Interviewer: The target is urease subunit gamma from Jannaschia sp.: MNLTPREKDKLLISLAAMVARGRLERGCKLNHPEAIALITDYVVEGARDGRAVADLMEAGAHVITADQCMDGIAAMIHDVQVEATFPDGTKLVTVHHPIR

The starting antibody Fv, numbered sequentially along its heavy (HC) and light (LC) chains, is: VH: QVQLQQSGPEDVKPGASVKISCKASGYQRRGYYWIFNWVKQSPGKGLEWLAHIRSYNGKLYNPSLKSRATLTVDKSSSTVYLELRSLTSEDSSVYYCARNDGFLSFTAMDYWGQGTTVTVSS VL: DIVMTQTPSSLPVSLGDQASISCRSSQSLLDENGINYLEWYLQKPGQSPKLLIYKASNRLSGVPDRFSGSGSGTDFTLKISRVEAEDLGIYYCFQLNDKDGTFGAGTKLELK

Here is the predicted structure of the unmutated complex.
Amino acid sequence: MNLTPREKDKLLISLAAMVARGRLERGCKLNHPEAIALITDYVVEGARDGRAVADLMEAGAHVITADQCMDGIAAMIHDVQVEATFPDGTKLVTVHHPIR
Amino acid sequence: QVQLQQSGPEDVKPGASVKISCKASGYQRRGYYWIFNWVKQSPGKGLEWLAHIRSYNGKLYNPSLKSRATLTVDKSSSTVYLELRSLTSEDSSVYYCARNDGFLSFTAMDYWGQGTTVTVSS
Amino acid sequence: DIVMTQTPSSLPVSLGDQASISCRSSQSLLDENGINYLEWYLQKPGQSPKLLIYKASNRLSGVPDRFSGSGSGTDFTLKISRVEAEDLGIYYCFQLNDKDGTFGAGTKLELK
């Protein structure tokens, strides 16, 4: 498999997000890396769909809630920064206060 | 676009439970965040928000339900359920389901069901 | 809990009049991104509510341009520039935060 390190990282994020979704469906609370991965995957997929940066910044803060996460995770994560590929190029998306 | 079809009218006695359904059909964007809301309207009264369930099983309930409500989803049929327990005459109302797909705003309910009438009588 | 206060409760009009409906919240609806999470709905007799305005000022696709929403923070207004018969009904403002959702009590737009 001839993937760059960046391409491998994106696959790992997608897989981690799949695990996180499965855990939420079972009623498990997310840990720190699971919460990050799920928000990051949402932004990456939205960028591939051609959504605007401003829309993804807003919507990314409503993907998961504090009660879906283990105690302290919401307060620990102040923002999530995602370098995402849009149809017109690569852009930075920052989701502020991503877990509410 | 998305269409919401609710279950039919319910006539029940005080103390009983009722489970009403809301089935989503039509185009749904994969990977977008969605929220299904339940809204109550008593005869001659305004709208009261009751609860929502969001993608990945996030739930929020109006405290006025006093833990008498349970939201569930059947993903294979795209159907959301509201179960109300210990019904009283004050629960006689029209119950709407309403969805947002997260595309416009996480709070905007842009698709509404036709309503389900629940009548609680002796 | 956020309290949503709508005024007036009833607004009698003639067709072609301008109408203005106020909604005030007990707490600011403005988020850190400068977005006001306030919606306006219309419910016609015997029908489900329908979304008109989201994020305080954005018209939903298909809503006539005679409807406009404005305001920020705690004070919001829905205006109808020329009332038509199809505009009659009850208007509700709405907010949803991380604790609960709250509708205003409604404003009935009706003929004089």
């Amino acid at each position: 498999m001839n993937l760059t390190p960046r391409e491998k990282d994106k696959l790992l994020i997608s897989l981690a997000a799949m695990v996180a979704r499965g855990r939420l469906e079972r009623g498990c609370k997310l840990n720190h890396p699971e919460a990050i991965a799920l928000i990051t995957d949402y932004v990456v997929e939205g960028a591939r769909d051609g959504r605007a940066v401003a829309d993804l910044m807003e919507a990314g803060a409503h993907v998961i809630t504090a009660d879906q996460c283990m105690d302290g995770i919401a307060a620990m994560i102040h923002d999530v920064q995602v370098e995402a590929t849009f149809p017109d190029g690569t852009k930075l998306v920052t989701v502020h206060h991503p877990i509410r | 676009q998305v269409q919401l079809q609710q279950s039919g009218p319910e006539d029940v006695k005080p103390g009983a439970s009722v489970k009403i359904s809301c089935k989503a059909s039509g185009y749904q964007r994969r990977g977008y965040y969605w929220i299904f809301n339940w809204v109550k309207q008593s005869p001659g009264k305004g709208l009261e928000w009751l609860a929502h369930i969001r993608s990945y099983n996030g739930k929020l309930y109006n405290p006025s339900l006093k833990s008498r409500a349970t939201l569930t989803v059947d993903k294979s049929s795209s159907t959301v359920y509201l179960e109300l327990r210990s019904l009283t005459s004050e629960d006689s109302s029209v119950y709407y389901c309403a969805r947002n797909d997260g595309f416009l705003s996480f709070t905007a309910m842009d698709y509404w069901g036709q309503g389900t009438t629940v009548t609680v009588s002796s | 809990d956020i309290v949503m206060t709508q005024t007036p409760s009833s607004l009698p009009v003639s067709l072609g009049d301008q109408a203005s409906i106020s909604c005030r919240s007990s707490q600011s609806l403005l988020d850190e991104n400068g977005i006001n999470y306030l919606e306006w709905y219309l419910q016609k007799p015997g029908q489900s509510p329908k979304l008109l305005i989201y994020k305080a000022s954005n018209r939903l696709s298909g809503v006539p341009d005679r409807f406009s929403g404005s305001g920020s923070g705690t004070d919001f207004t829905l205006k109808i520039s020329r009332v038509e018969a199809e505009d009659l009904g009850i208007y509700y403002c709405f907010q949803l935060n991380d604790k609960d959702g709250t509708f205003g009590a409604g404003t009935k737009l009706e003929l004089k």

Designer: All structures and binding effects here are computed and would need confirming by experiment.

Interviewer: Would HC p.Tyr32Phe + HC p.Phe106Leu be preferred over the starting design?

Designer: No, the start is predicted to bind far better. HC Tyr32 in CDR-H1 grazes target Tyr42, and HC Phe106 in CDR-H3 rests against target His62. The variant yields no reliable pose, so contacts cannot explain the loss.

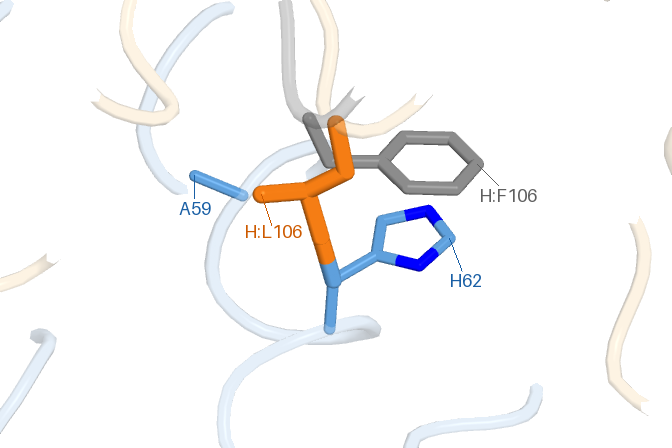
HC p.Phe106Leu near target Ala59 and His62, with the old side chain gray, the new orange and target residues blue. Dashes in these pictures mark polar contacts in a single prediction; the description keeps to bonds found in a majority of the models.

Interviewer: Is HC p.Gly102Glu + HC p.Phe103Asp favourable or unfavourable?

Designer: Favourable in the prediction, and it becomes the running best. These CDR-H3 acids make little contact: HC Glu102 brushes target Tyr42, and HC Asp103 only skims target Arg51, where the phenylalanine packed. The benefit may be indirect, as HC Arg30 gains a salt bridge to target Asp49 and HC Tyr33 a hydrogen bond to target Arg21.

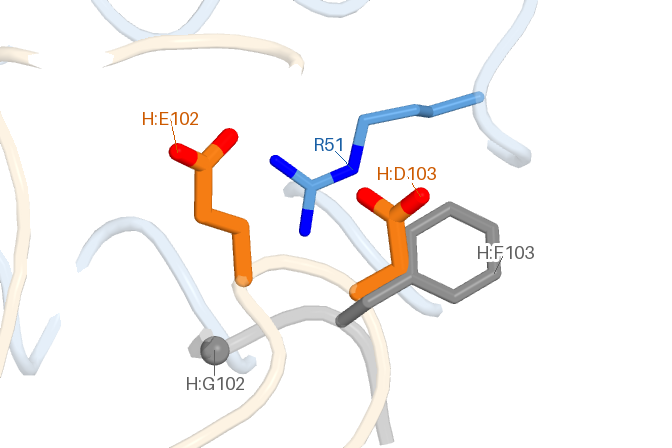
HC p.Gly102Glu + HC p.Phe103Asp beside target Arg51.

Interviewer: Should HC p.Arg30Pro + HC p.Phe106Gly bind worse than the running best?

Designer: Yes, far worse is predicted. Proline cannot make HC Arg30's salt bridge to target Asp49, and glycine leaves no side chain to cover target His62. Either could be responsible.

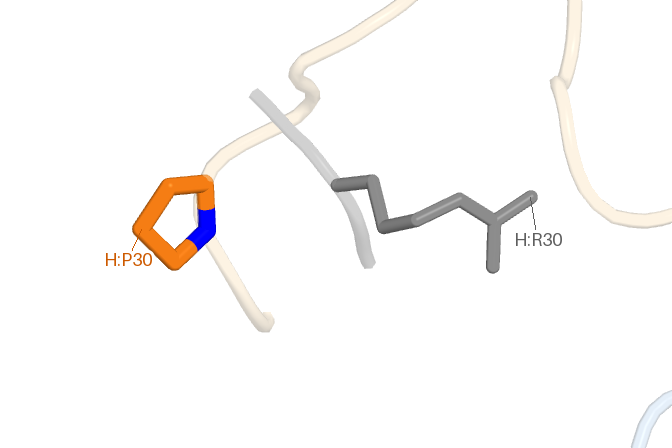
HC p.Arg30Pro, with the old binder laid onto the new pose and no target residue close enough to draw.

Interviewer: After HC p.Asp103Tyr + HC p.Phe106Asn, how well does it bind?

Designer: Less well, the prediction says. HC Tyr103 gains packing on target Arg51 and a hydrogen bond to target Asp49. HC Asn106 still meets target His62, but a small amide may replace a ring poorly, and HC Tyr33 loses its bond to target Arg21.

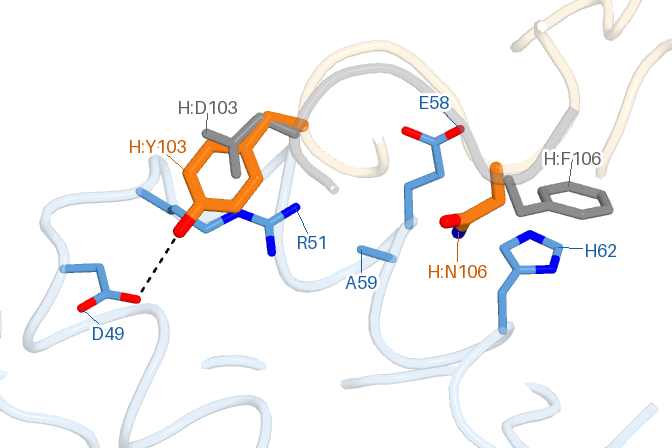
HC p.Asp103Tyr + HC p.Phe106Asn with target Asp49, Arg51 and His62.

Interviewer: Is HC p.Tyr32Arg + LC p.Asp98Glu expected to increase affinity?

Designer: Yes, a large increase is expected, making this the running best. Local contacts hardly explain it: HC Arg32 packs on target Arg21 as the tyrosine did, despite their like charges, and LC residue 98 in CDR-L3 still only grazes target Arg100. Gains elsewhere may matter: HC Arg54 bonds to target Val63's backbone, LC Asp31 pairs with target Arg100, and LC Tyr37 leans on target His62.

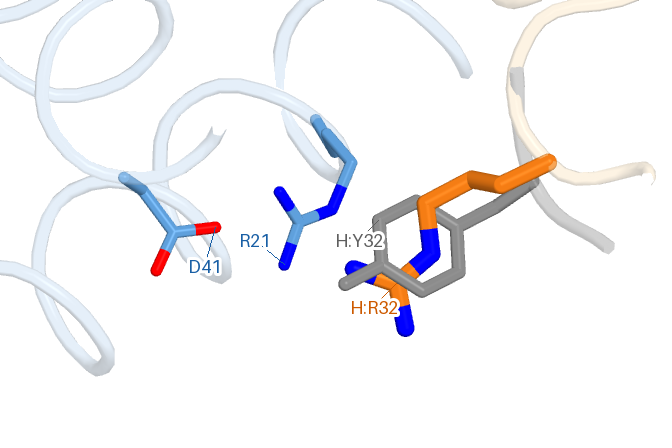
HC p.Tyr32Arg near target Arg21 and Asp41.

Interviewer: Would HC p.Gly31Phe + HC p.Tyr33Leu be preferred over the running best?

Designer: No, the running best is predicted to bind better. HC residue 31 makes no lasting contact either way. HC Tyr33 lies against target Leu38, Tyr42 and Val63 while hydrogen bonding to target Arg21. Leucine, shorter and without a hydroxyl, keeps only Tyr42 and Val63.

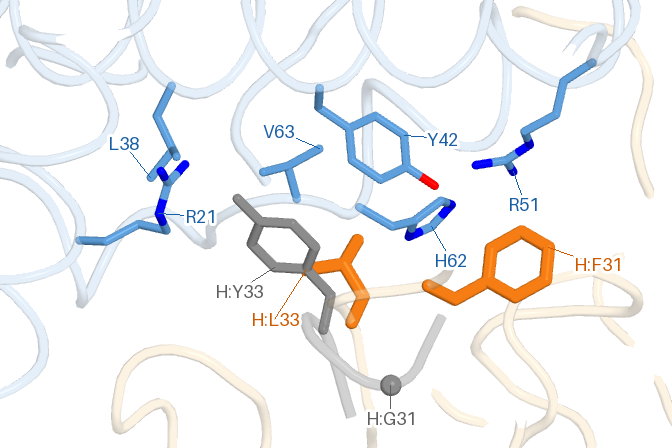
HC p.Gly31Phe + HC p.Tyr33Leu with target Arg21, Leu38, Tyr42 and Val63.

Interviewer: Is HC p.Gly31Phe + HC p.Phe106Trp favourable or unfavourable?

Designer: Neither; it is predicted to be neutral, so the running best stays. HC Trp106 packs against and hydrogen bonds to target His62, perhaps offsetting contacts lost as the pose shifts. HC Phe31 again finds no partner, and its tolerance here suggests the leucine caused the previous loss.

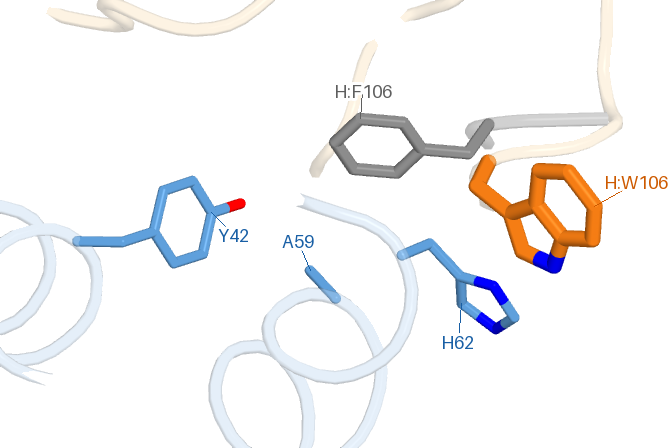
HC p.Phe106Trp with target Tyr42, Ala59 and His62.

Interviewer: Should HC p.Tyr33Thr + LC p.Glu32Leu bind worse than the running best?

Designer: Yes, worse is predicted. Of the tyrosine's partners, little HC Thr33 reaches only target Tyr42. In CDR-L1, LC Leu32 still touches target His97 but cannot form glutamate's hydrogen bond to it.

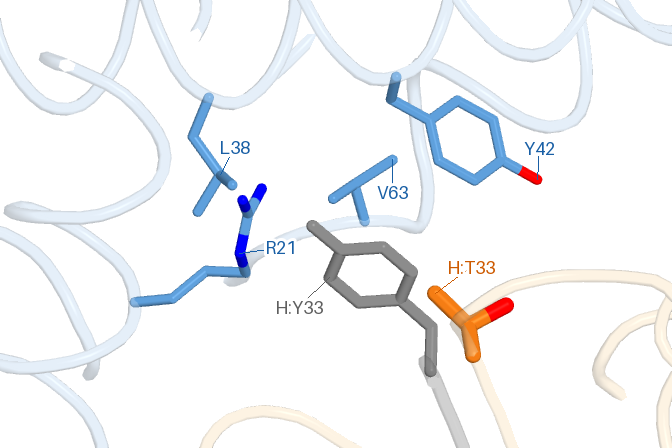
HC p.Tyr33Thr with target Arg21, Leu38, Tyr42 and Val63.

Interviewer: After HC p.Arg30Glu + LC p.Glu32Leu, how well does it bind?

Designer: Probably less well, by the prediction. Reversing HC Arg30's charge removes its salt bridge to target Asp49, and the glutamate finds no steady partner, even with target Arg51 nearby. LC Leu32 again forfeits the bond to target His97.

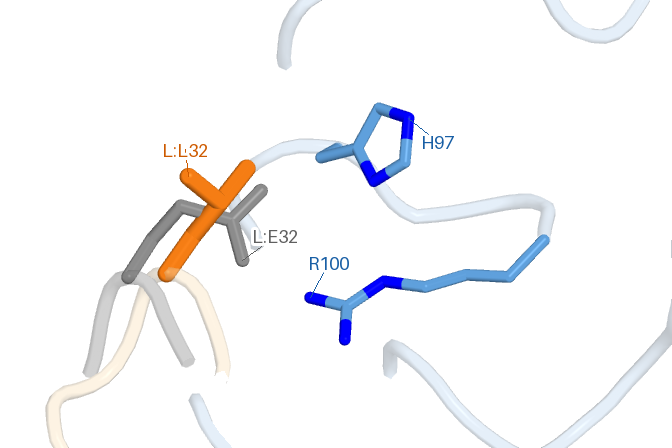
LC p.Glu32Leu with target His97 and Arg100.

Interviewer: Is HC p.Tyr56Ser + LC p.Glu32Tyr expected to increase affinity?

Designer: No, a large decrease is expected. HC Tyr56 in CDR-H2 spreads over target Arg21, Leu24 and Glu25. Serine adds a hydrogen bond to target Gln68 but gives up that packing. LC Tyr32 rests on target His97 and Arg100, losing the bond to His97.

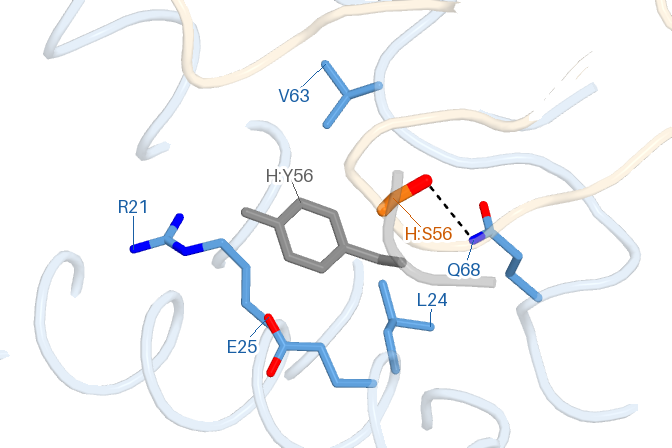
HC p.Tyr56Ser with target Arg21, Leu24, Glu25 and Gln68.

Interviewer: Would LC p.Glu32Tyr + LC p.Ile35Lys be preferred over the running best?

Designer: No, the running best is predicted to bind better. LC Lys35 forms a salt bridge with target Glu58, which isoleucine only brushed, but LC Tyr32 again lacks the bond to target His97. The new bridge may add little, since LC Lys55 already pairs with that glutamate.

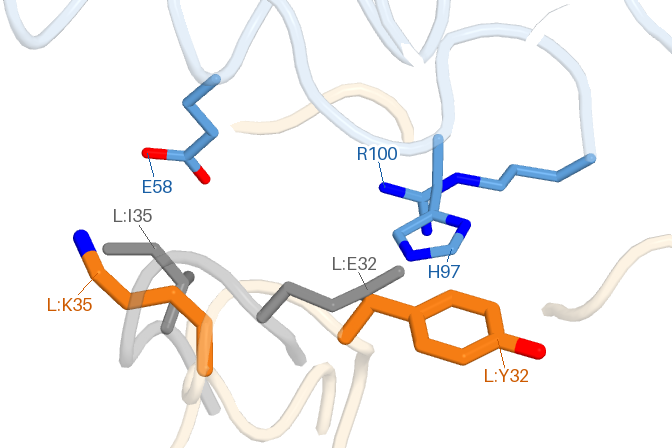
LC p.Glu32Tyr + LC p.Ile35Lys with target Glu58, His97 and Arg100.

Interviewer: Is HC p.Arg54Leu + HC p.Phe106Ile favourable or unfavourable?

Designer: Strongly unfavourable in the prediction. HC Arg54 in CDR-H2 hydrogen bonds to the backbone of target His62 and Val63 and lies against target Thr65. Leucine has no side-chain donor and hardly reaches them. HC Ile106 keeps phenylalanine's contacts with target Ala59 and His62, though it may share the blame.

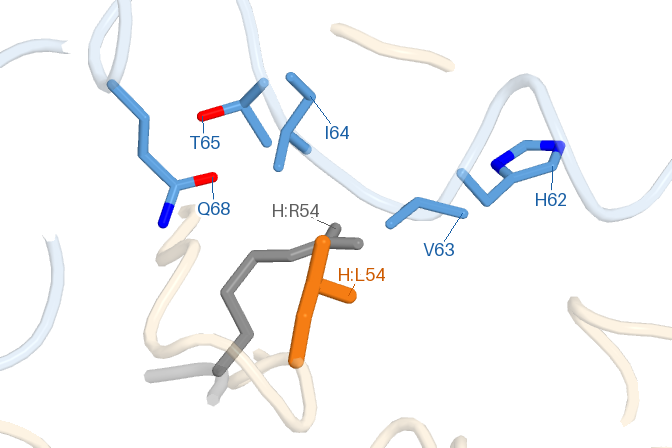
HC p.Arg54Leu with target His62, Val63 and Thr65.

Interviewer: Should HC p.Tyr33Met + HC p.Tyr56Asn bind worse than the running best?

Designer: Yes, worse is predicted. HC Met33 retains only target Val63. HC Asn56 touches target Leu24 and hydrogen bonds to target Gln68 and Val63's backbone, but leaves target Arg21 and Glu25. Those bonds apparently cannot repay the loss of both rings.

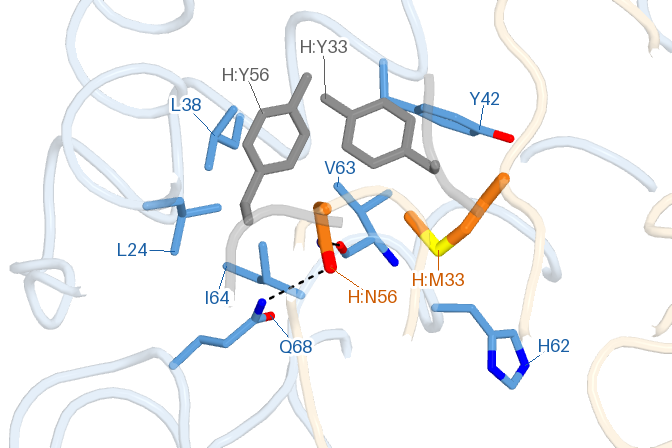
HC p.Tyr33Met + HC p.Tyr56Asn with target Leu24, Val63 and Gln68.

Interviewer: After HC p.Tyr33Arg + HC p.Phe106Leu, how well does it bind?

Designer: Far less well, by the prediction, and no dependable pose emerges to explain why. Arginine may suit HC Tyr33's largely nonpolar site beside target Arg21 poorly, but both variants with HC Leu106 lack a reliable pose.

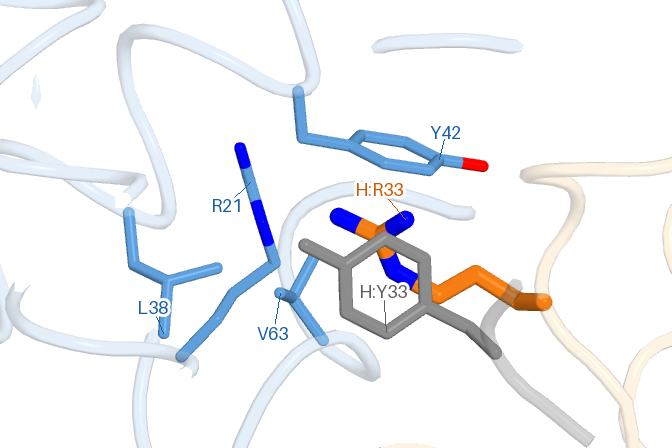
HC p.Tyr33Arg with target Arg21, Leu38, Tyr42 and Val63.

Interviewer: Is HC p.Ser55Ile + LC p.Tyr37Gln expected to increase affinity?

Designer: No, a decrease is expected. Isoleucine loses the backbone hydrogen bond between HC Ser55, in CDR-H2, and target Gln68. LC Tyr37 in CDR-L1 packs against and bonds to target Glu58 and His62, whereas glutamine keeps only the Glu58 bond. The pose also shifts.

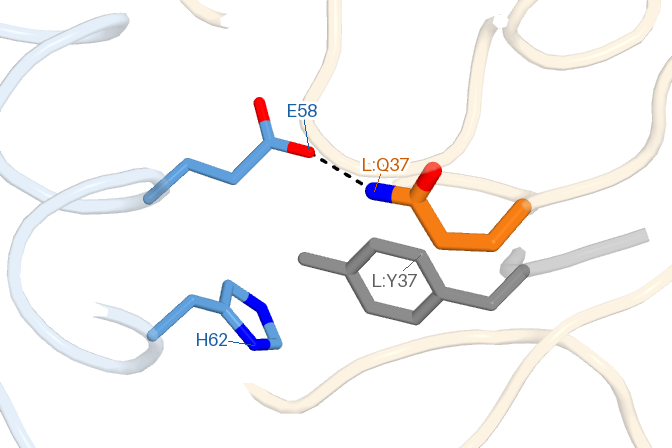
LC p.Tyr37Gln with target Glu58 and His62.

Interviewer: Would HC p.Asn57His + HC p.Phe106Tyr be preferred over the running best?

Designer: No, the running best is predicted to bind better. HC Asn57 in CDR-H2 hydrogen bonds to the backbone of target Leu24 and Glu25; histidine merely leans on Glu25. HC Tyr106 keeps target His62 but loses target Ala59.

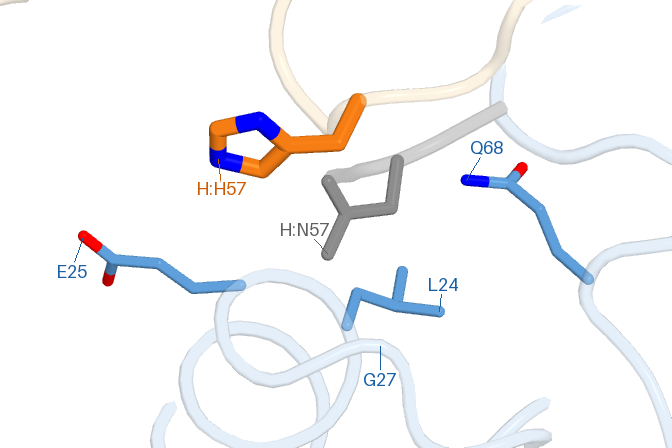
HC p.Asn57His with target Leu24 and Glu25.

Interviewer: Is HC p.Ser55Thr + HC p.Phe106Tyr favourable or unfavourable?

Designer: Unfavourable in the prediction. Even threonine loses HC Ser55's backbone bond to target Gln68, perhaps because a branched side chain disturbs the loop. HC Tyr106 again misses target Ala59.

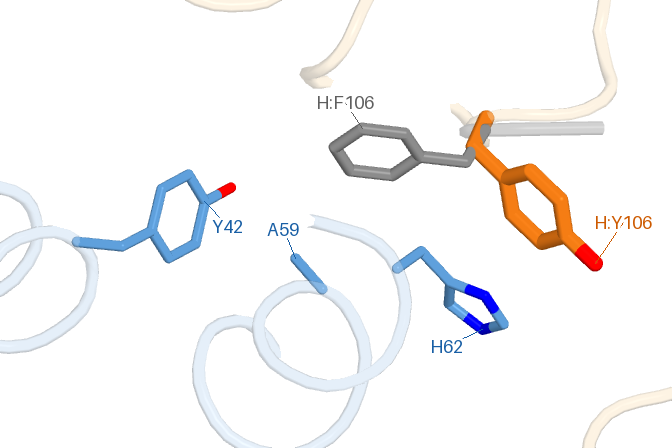
HC p.Phe106Tyr with target Tyr42, Ala59 and His62.

Interviewer: Which design comes out best?

Designer: The one carrying HC p.Tyr32Arg + HC p.Gly102Glu + HC p.Phe103Asp + LC p.Asp98Glu. It is predicted to bind far better than the start, with moderate confidence in its interface: VH: QVQLQQSGPEDVKPGASVKISCKASGYQRRGRYWIFNWVKQSPGKGLEWLAHIRSYNGKLYNPSLKSRATLTVDKSSSTVYLELRSLTSEDSSVYYCARNDEDLSFTAMDYWGQGTTVTVSS VL: DIVMTQTPSSLPVSLGDQASISCRSSQSLLDENGINYLEWYLQKPGQSPKLLIYKASNRLSGVPDRFSGSGSGTDFTLKISRVEAEDLGIYYCFQLNEKDGTFGAGTKLELK

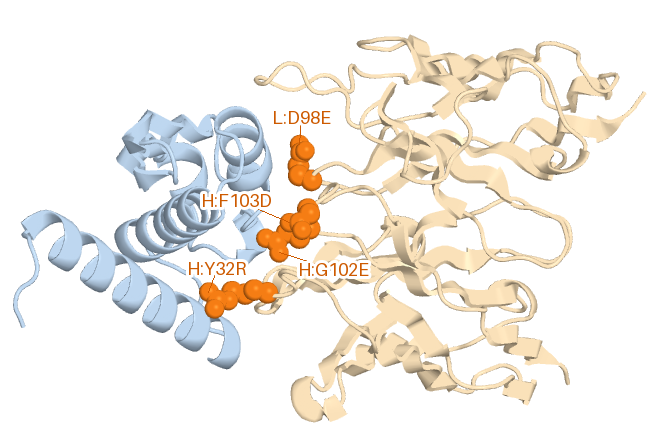
The final complex, with the target pale blue, the binder pale orange and the changed side chains as orange spheres.

Interviewer: What does this target want from a binder?

Designer: Mutations come in pairs here, so single-position preferences are inferences. The predictions favour tyrosines against the target's helices: HC Tyr33 on Leu38 and Tyr42, HC Tyr56 on Arg21, Leu24 and Glu25, and LC Tyr37 on Glu58 and His62. At HC 106, beside target His62, they favour phenylalanine and tolerate tryptophan.

They also favour polar side chains with definite partners: HC Arg54 and Asn57 for the target's backbone, HC Arg30 for target Asp49, and LC Glu32 for target His97, along with a small serine at HC 55. The acids at HC 102 and 103, and HC Arg32 with LC Glu98, are best kept as pairs. The predictions discourage shrinking the rings, replacing hydrogen-bonding groups with nonpolar ones, and trusting an extra salt bridge to make up for either.